# Antibody Fv design against a DUF4160 domain-containing protein

The target is a DUF4160 domain-containing protein from Cyanophyceae.

Target sequence: MPLVLKDQKRNLYVYIYPNDHEPSHVHVFVGRKKSWDQGNIKISLGDNENAPEIIIVDPNIETKLIKEALLLIANNQDLLLEKWRSIHDKKEMDDGGSDG

Starting Fv, numbered sequentially along each chain: VH: EVQLQQSGPELVQPGASVKISCKTSGYKLELYRTHWVKQSHGKSLEWIGGILPIIGDISYKQSFKDKATLTVDKSSSTAYMELNSLTSEDSAVYYCATMGFKYWGQGTLVTVSA VL: DILLTQSPAILSVSPGERVSFSCRASQSVRNYLHWFQQRINGSPRLLIEYASSLASGIPSRFSGSGSGTDFTLTINSVESEDIADYYCQQSRRKVLTFGSGTKLEIK

Structure prediction before any mutation:
């Protein structure tokens, strides 16, 4: 599971799962991911017409960190979309446009 | 439990304004986009616009840009839509919805008298 | 804006029958196509998101398929509580649009 972006100052770590499907999205963890049970925030990446949005947030994550996670993704939208495409569009191209 | 409770029906005169409220509970309003949708009697649904407060993003369908104004009040957990310069074509049921349309308000009937 | 055309306008079937609803987009929406049910006097209810993902709490008799421009909602064994209007909706573009709807009648 690739780590695609980090903000060490805020202890935020951004992952793209290779087997996830659309919408294009990321998982933001507080601290490096050590287990599947670790609290995280699932954020859609949006596109050139749509801002990132929270899909779901695990309980007990502070609102301030949730806002900072969303802003981190928004400030890096183009980079993260490129990384998403690199991970998933190769699979779509190989499968003739099936699931990403 | 996520709930969206809209204000009651409105009967208004042409040229007036109306402000519909969408009071939310069970989630933090500022984290999720609130959408507004129009449904004229016997017709399909029409997206008006959406507001995502945490980053200050407000978007409108072009035909509603001068008709509707979307706001939120975080302290009361309430989203609002104001419709101005009402005509009979604005008579409809109006919905708020959130979390990718997983949760909807009950609708607010607006009737613009002739 | 992306136009969503639903056909037919009315479907009339007997309980237990399989029924399919068609939605065609004027341009590709990839899998950003969602299905809603609206019962008389009710708010819309999300059934299927992203073409084929069953929403939480929705019975397994509902399913969705398609991608690009042609999409299908299927009820594999219609029940009386399924009497409703059904709408498709796209979120591929910033301006969201809904289809014209299909009314399901049960005989």
């Amino acid at each position: 599971m690739p780590l695609v972006l980090k903000d060490q100052k805020r202890n935020l770590y951004v992952y793209i799962y290779p087997n996830d499907h659309e919408p294009s999205h990321v998982h933001v963890f507080v601290g490096r991911k050590k287990s599947w049970d670790q609290g995280n925030i699932k954020i859609s990446l949006g596109d050139n017409e749509n801002a990132p949005e929270i899909i779901i947030v695990d309980p007990n994550i502070e609102t301030k960190l949730i806002k900072e996670a969303l802003l981190l993704i928004a400030n890096n939208q183009d980079l993260l979309l490129e990384k998403w495409r690199s991970i998933h569009d190769k699979k779509e191209m190989d499968d003739g446009g099936s699931d990403g | 439990e996520v709930q969206l409770q809209q204000s009651g029906p409105e009967l208004v005169q042409p040229g007036a304004s109306v402000k519909i409220s969408c009071k939310t509970s069970g989630y933090k309003l500022e984290l999720y986009r609130t959408h507004w949708v129009k449904q004229s009697h016997g017709k399909s649904l029409e997206w008006i616009g959406g507001i995502l407060p945490i980053i200050g993003d407000i978007s409108y369908k072009q035909s509603f840009k001068d008709k509707a104004t979307l706001t939120v009040d975080k302290s009361s957990s309430t989203a609002y839509m104001e419709l101005n310069s009402l005509t009979s074509e604005d008579s409809a049921v109006y919905y708020c919805a959130t979390m990718g349309f997983k949760y909807w308000g009950q609708g607010t009937l607006v009737t613009v008298s002739a | 804006d992306i136009l969503l055309t639903q056909s037919p306008a009315i479907l009339s079937v007997s309980p237990g029958e399989r029924v399919s609803f068609s939605c065609r987009a004027s341009q590709s929406v990839r899998n950003y196509l969602h299905w809603f049910q609206q019962r008389i006097n009710g708010s819309p209810r999300l059934l299927i998101e992203y073409a084929s993902s069953l929403a939480s709490g929705i019975p397994s008799r509902f399913s969705g398929s398609g991608s690009g421009t042609d999409f299908t909602l299927t009820i594999n064994s219609v029940e009386s509580e399924d009497i409703a209007d059904y709408y498709c909706q796209q979120s591929r573009r910033k301006v969201l649009t809904f289809g014209s709807g299909t009314k399901l009648e049960i005989k």

All structures and binding outcomes here are computed predictions, not measurements.

## Trial 1

Changing heavy Arg33 to His in CDR-H1 and heavy Asp57 to Glu in CDR-H2 is predicted to be severely damaging. In the starting design, Arg33 lies against target Glu53 and forms a salt bridge with it, while Asp57 has no consistent contact. The variant cannot be placed on the target with confidence, so its contacts are unknown and neither change can be singled out. The starting design remains the baseline.

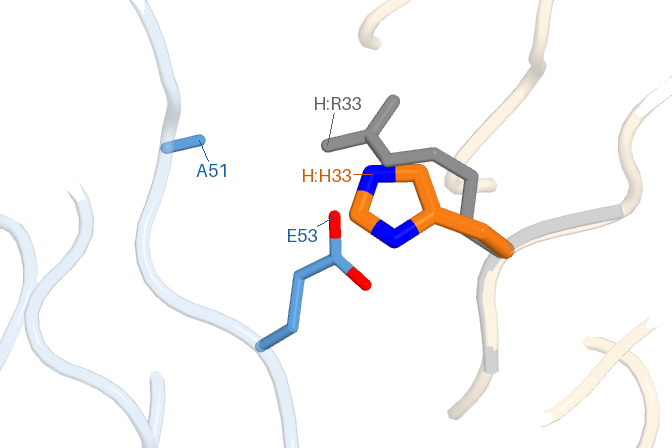
Heavy Arg33 to His near target Ala51 and Glu53, with the variant overlaid on the earlier pose, the old side chain gray, the new one orange and target residues blue. The close-ups each come from a single predicted structure, whose polar contacts are dashed; only those that persist from model to model count as bonds in the text.

## Trial 2

With heavy Leu52 changed to Tyr in CDR-H2, the modelled interaction gets much stronger. Leucine only grazes target Pro52 and Glu53. Tyrosine rests against target Glu53 and Leu70 and hydrogen bonds to the backbone of target Ile54. Its longer, polar-tipped ring probably fills space that leucine leaves open. Heavy Ile55 loosens its contact with target Leu70 and light Tyr32 loses a hydrogen bond to target Glu22, yet the variant becomes the baseline.

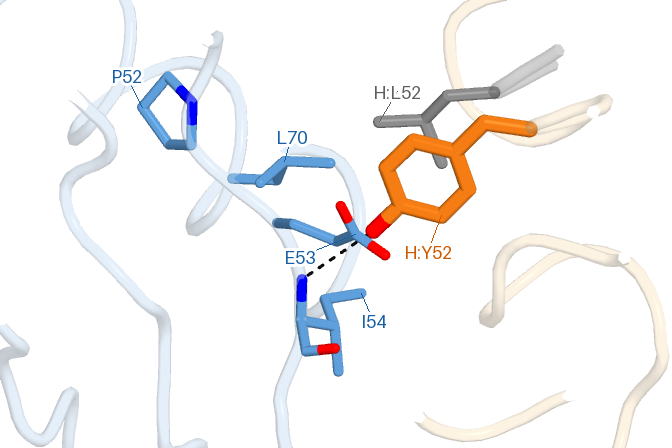
Heavy Leu52 to Tyr, with target Pro52, Glu53, Ile54 and Leu70.

## Trial 3

Together, heavy Ile55 to Phe in CDR-H2 and light Tyr32 to Phe in CDR-L1 are predicted to be advantageous. Ile55 only brushes target Leu70, whereas Phe55 covers a nonpolar patch formed by target Ala51 and the helix residues Leu70 and Ala74. Light Phe32 settles against target Pro23, which the tyrosine only skimmed.

The pose also shifts. Heavy Leu31 trades target Ile54 for Lys67, heavy Tyr52 reaches target Ala51, and heavy Lys28 and heavy Tyr32 lose hydrogen bonds. Better nonpolar contact may explain the gain, but the credit cannot be divided. Both changes enter the baseline.

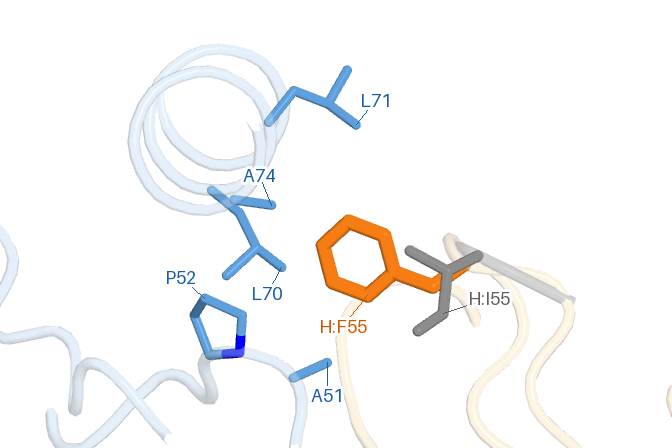
Heavy Ile55 to Phe, with the old binder overlaid on the new pose beside target Ala51, Leu70, Leu71 and Ala74.

## Trial 4

Heavy Arg33 to Ile is predicted to be tolerated. The salt bridge to target Glu53 disappears, but isoleucine still lies against that residue, and heavy Phe55 gains contact with target Leu71. The charge pair therefore seems dispensable in this baseline, which stays as it is.

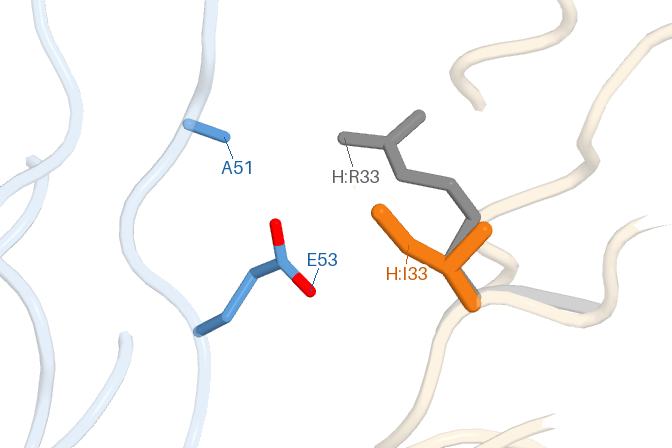
Heavy Arg33 to Ile, with target Ala51 and Glu53.

## Trial 5

The modelled interaction gets weaker when heavy Leu31 in CDR-H1 becomes Ile. Leucine contacts both Ile66 and Lys67 on the target helix, while isoleucine keeps only Ile66. Heavy Glu30 moves against Lys67, but heavy Tyr52 loses target Ala51 and switches its backbone hydrogen bond from target Pro52 to Ile54. Heavy Ile54 also loses target Leu71. Branching closer to the backbone may fit the helix less well and unsettle CDR-H2. Leu31 stays.

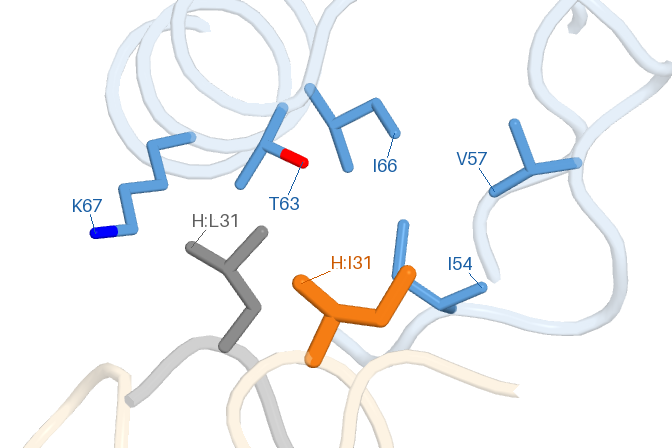
Heavy Leu31 to Ile, with target Ile54, Val57, Thr63, Ile66 and Lys67.

## Trial 6

Heavy Lys28 to Ser, in CDR-H1, is predicted to be advantageous. Lysine leans on target Thr63, having lost its hydrogen bond there in trial 3, and serine makes only glancing contact. The contacts do not explain the gain. One possibility is that a long, positive side chain is unwelcome beside a helix that carries its own lysines. Ser28 joins the baseline.

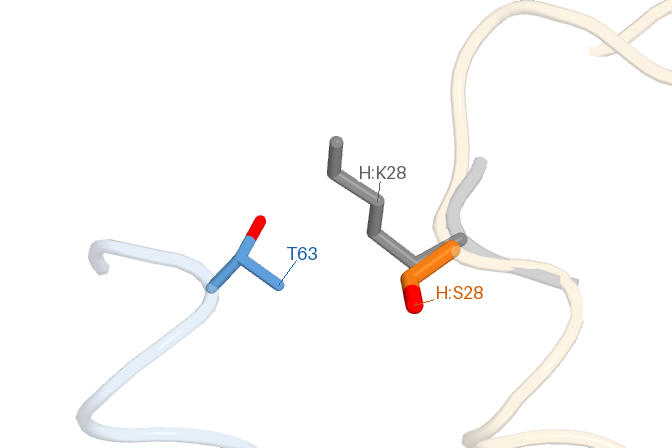
Heavy Lys28 to Ser, with target Thr63.

## Trial 7

Changing heavy Phe55 to Ser makes the modelled interaction much weaker. Phenylalanine spans target Ala51, Leu70, Leu71 and Ala74, but serine holds no lasting contact. Heavy Tyr52 also loses its hold on target Pro52, including the backbone hydrogen bond, and CDR-H1 rearranges its contacts. A small polar side chain presumably leaves the nonpolar patch uncovered. The baseline keeps Phe55.

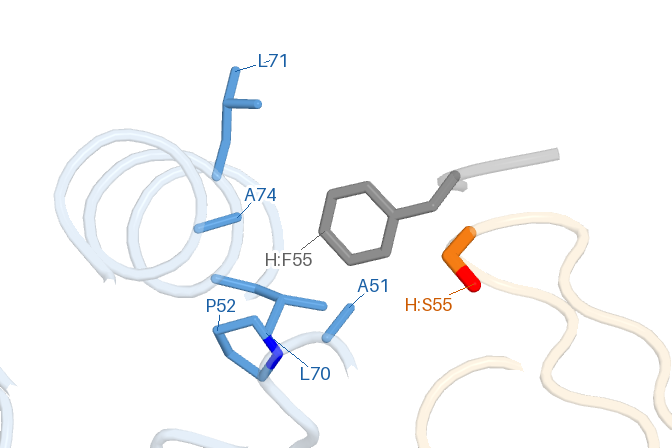
Heavy Phe55 to Ser, with target Ala51, Leu70, Leu71 and Ala74.

## Trial 8

Heavy Tyr52 to Asp is predicted to be highly damaging. In this baseline, tyrosine lies along target Ala51, Pro52 and Glu53 and hydrogen bonds to the Pro52 backbone. Aspartate just grazes Pro52. It is probably too short to replace the ring, and its negative charge may be unfavorable near target Glu53. A new contact between heavy Leu31 and target Thr63 does not compensate, and the change is dropped.

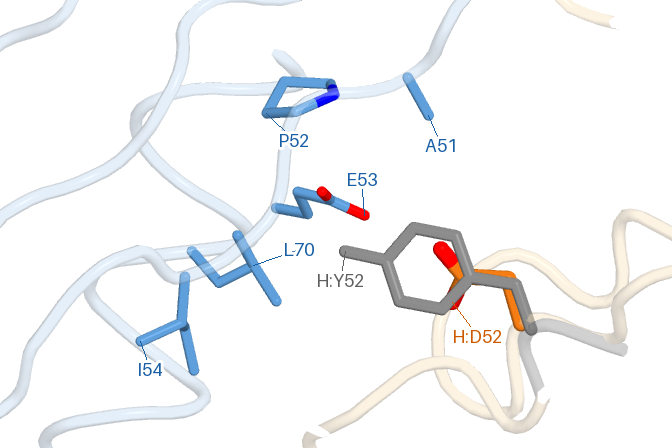
Heavy Tyr52 to Asp, with target Ala51, Pro52, Glu53, Ile54 and Leu70.

## Trial 9

With heavy Phe55 changed to Leu, the modelled interaction gets weaker. Leucine keeps target Leu70 but gives up Ala51, Leu71 and Ala74, and a new salt bridge from light Arg93 to target Glu49 does not make up the difference. The loss is smaller than with serine, suggesting that nonpolar character helps but full coverage takes a broad ring. The baseline is unchanged.

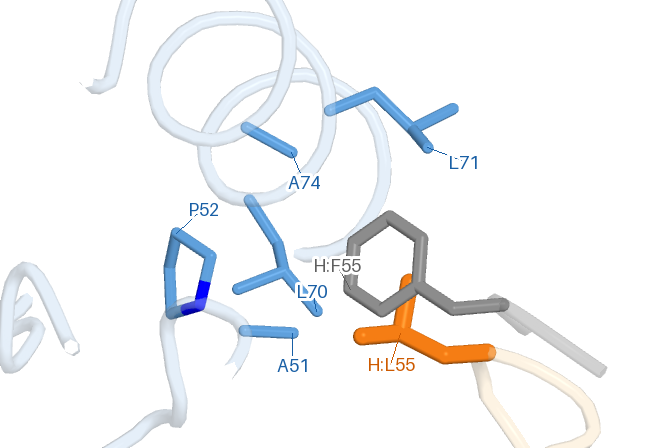
Heavy Phe55 to Leu, with target Ala51, Leu70, Leu71 and Ala74.

## Trial 10

Replacing heavy Tyr52 with His is predicted to be damaging. Histidine stays against target Glu53 but loses Ala51, Pro52 and the backbone hydrogen bond, while heavy Ile54 loses target Leu70. The smaller ring fares better than aspartate but apparently lacks tyrosine's reach. Tyr52 is retained.

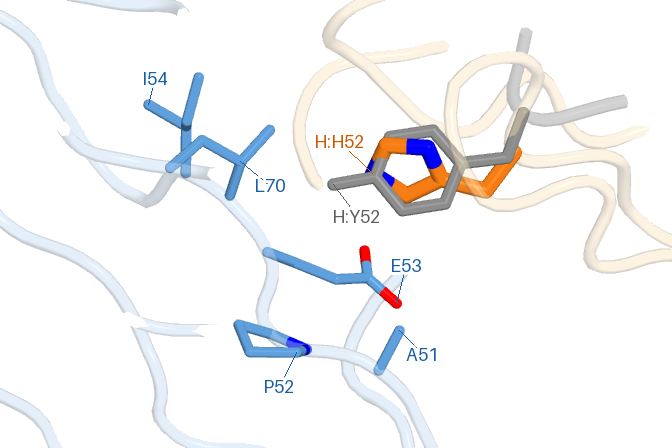
Heavy Tyr52 to His, with target Ala51, Pro52, Glu53, Ile54 and Leu70.

## Trial 11

Light Arg30 to Ile, in CDR-L1, leaves the modelled interaction about the same. Arginine forms a salt bridge with Glu22 in a target loop, which isoleucine only brushes. The bridge seems to add little, perhaps because water competes for both charges. The baseline keeps Arg30.

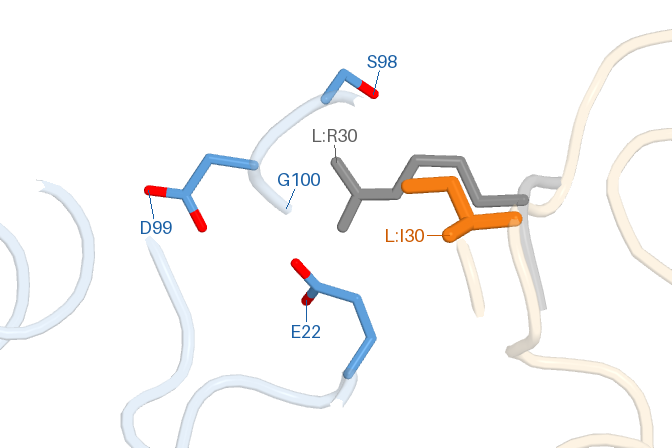
Light Arg30 to Ile, with target Glu22, Ser98, Asp99 and Gly100.

## Trial 12

Changing heavy Phe55 to Tyr and light Arg92 to Lys in CDR-L3 is predicted to be damaging. Tyr55 keeps target Ala51, Leu70 and Ala74, loses Leu71, and now contacts target Pro52 and hydrogen bonds to its backbone. Heavy Tyr52 loses those same interactions with Pro52, so the tyrosines may be competing.

Light Arg92 has no stable contact in the baseline, and lysine only skims target Asp47 and Asn50. Light Arg93 gains a salt bridge to target Glu49. Neither change is tested alone, so the cause remains uncertain, and neither is kept.

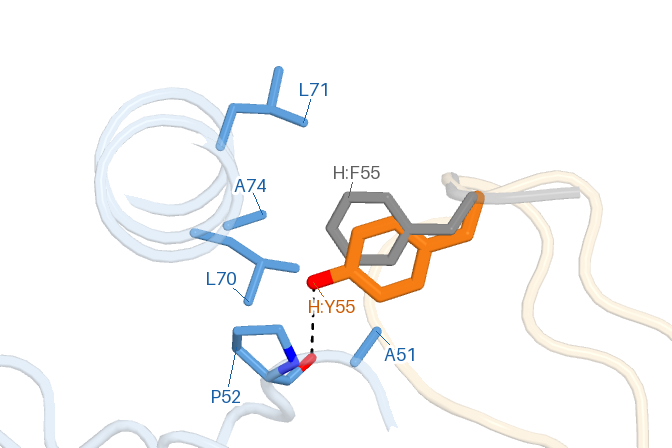
Heavy Phe55 to Tyr, with target Ala51, Pro52, Leu70, Leu71 and Ala74.

## Trial 13

When heavy Phe55 becomes Trp, the modelled interaction gets weaker. Tryptophan covers the same patch of target Ala51, Leu70, Leu71 and Ala74 and adds a hydrogen bond to the target Pro52 backbone. Heavy Tyr52 again loses its contact and hydrogen bond with Pro52. With only one change involved, this supports the idea that a larger ring bearing a donor displaces its neighbor. Phe55 stays in the baseline.

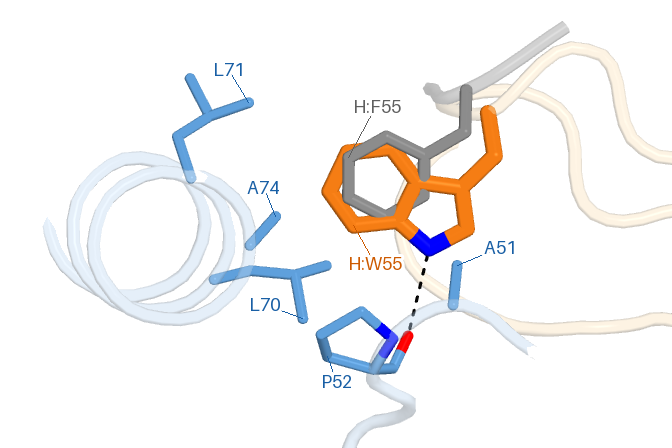
Heavy Phe55 to Trp, with target Ala51, Pro52, Leu70, Leu71 and Ala74.

## Trial 14

The pairing of heavy Arg33 to Ile with light Asn31 to Ser in CDR-L1 is predicted to be tolerated. As in trial 4, Ile33 lies against target Glu53 in place of the salt bridge. Light Asn31 hydrogen bonds to the backbone of target Glu22, and serine also hydrogen bonds to that residue, so either small polar side chain appears to serve. Neither change is carried forward.

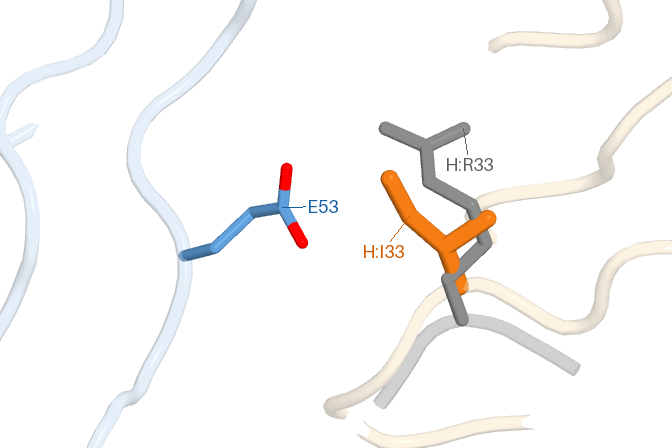
Heavy Arg33 to Ile, with target Glu53.

## Trial 15

Heavy Ile54 to Glu, in CDR-H2, is predicted to be damaging. Isoleucine sits against target Lys67, Leu70 and Leu71. Glutamate keeps Lys67 and forms a salt bridge with it, but loses the leucines, while heavy Glu30 loses its own bridge to Lys67. The change seems to sacrifice nonpolar contact merely to relocate a charge pair. The baseline stands.

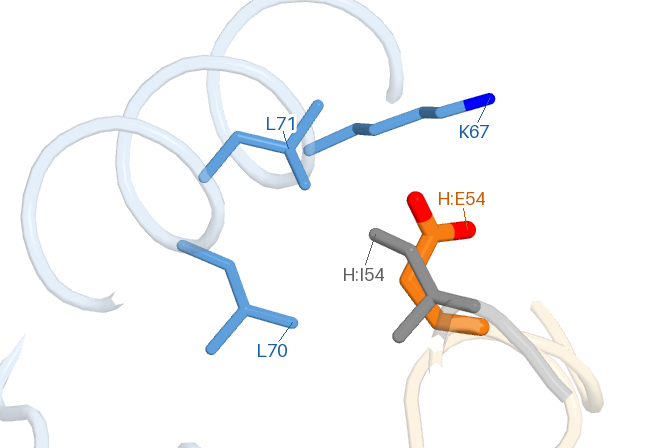
Heavy Ile54 to Glu, with target Lys67, Leu70 and Leu71.

## The final design

The best design is the baseline set in trial 6, carrying heavy Ser28, Tyr52 and Phe55 and light Phe32. Its modelled interaction is much stronger than that of the starting design, and its interface is predicted with confidence.

Final sequence: VH: EVQLQQSGPELVQPGASVKISCKTSGYSLELYRTHWVKQSHGKSLEWIGGIYPIFGDISYKQSFKDKATLTVDKSSSTAYMELNSLTSEDSAVYYCATMGFKYWGQGTLVTVSA VL: DILLTQSPAILSVSPGERVSFSCRASQSVRNFLHWFQQRINGSPRLLIEYASSLASGIPSRFSGSGSGTDFTLTINSVESEDIADYYCQQSRRKVLTFGSGTKLEIK

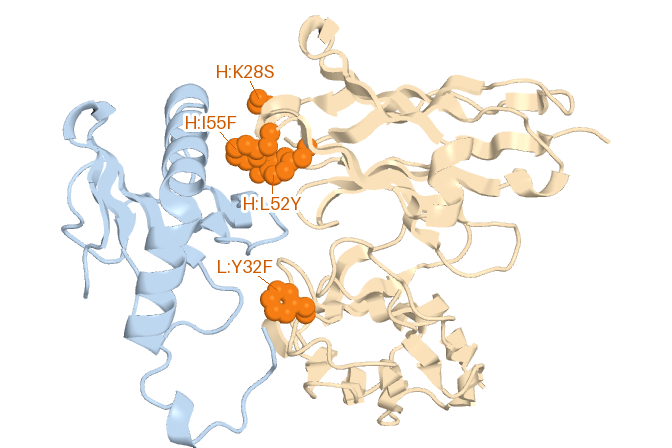
The whole final complex, with the target pale blue, the binder pale orange and the side chains that differ from the start as orange spheres.

## What this target wants

The predictions favor close nonpolar contact with the target helix from Ile66 to Ala74 and with the adjoining Ala51 to Glu53 stretch. CDR-H2 carries most of this. Heavy position 52 does best with tyrosine, which combines a ring with a hydrogen bond to the target backbone. Heavy position 55 does best with phenylalanine over target Ala51, Leu70, Leu71 and Ala74. Heavy Ile54 and Leu31 supply aliphatic contact along the helix, and serine is preferred to lysine at heavy position 28.

On the light chain, Phe32 and Tyr50 rest against target Pro23, although the value of Phe32 alone is untested. The salt bridges from heavy Arg33 and light Arg30 can each give way to isoleucine with little predicted effect.

The predictions argue against shorter side chains at heavy 52 and 55, isoleucine at heavy 31 and glutamate at heavy 54. They also disfavor rings at heavy 55 that take the target Pro52 backbone away from heavy Tyr52. At heavy 54 and 55, a new polar bond appears to be a poor trade when a neighbor loses the same bond.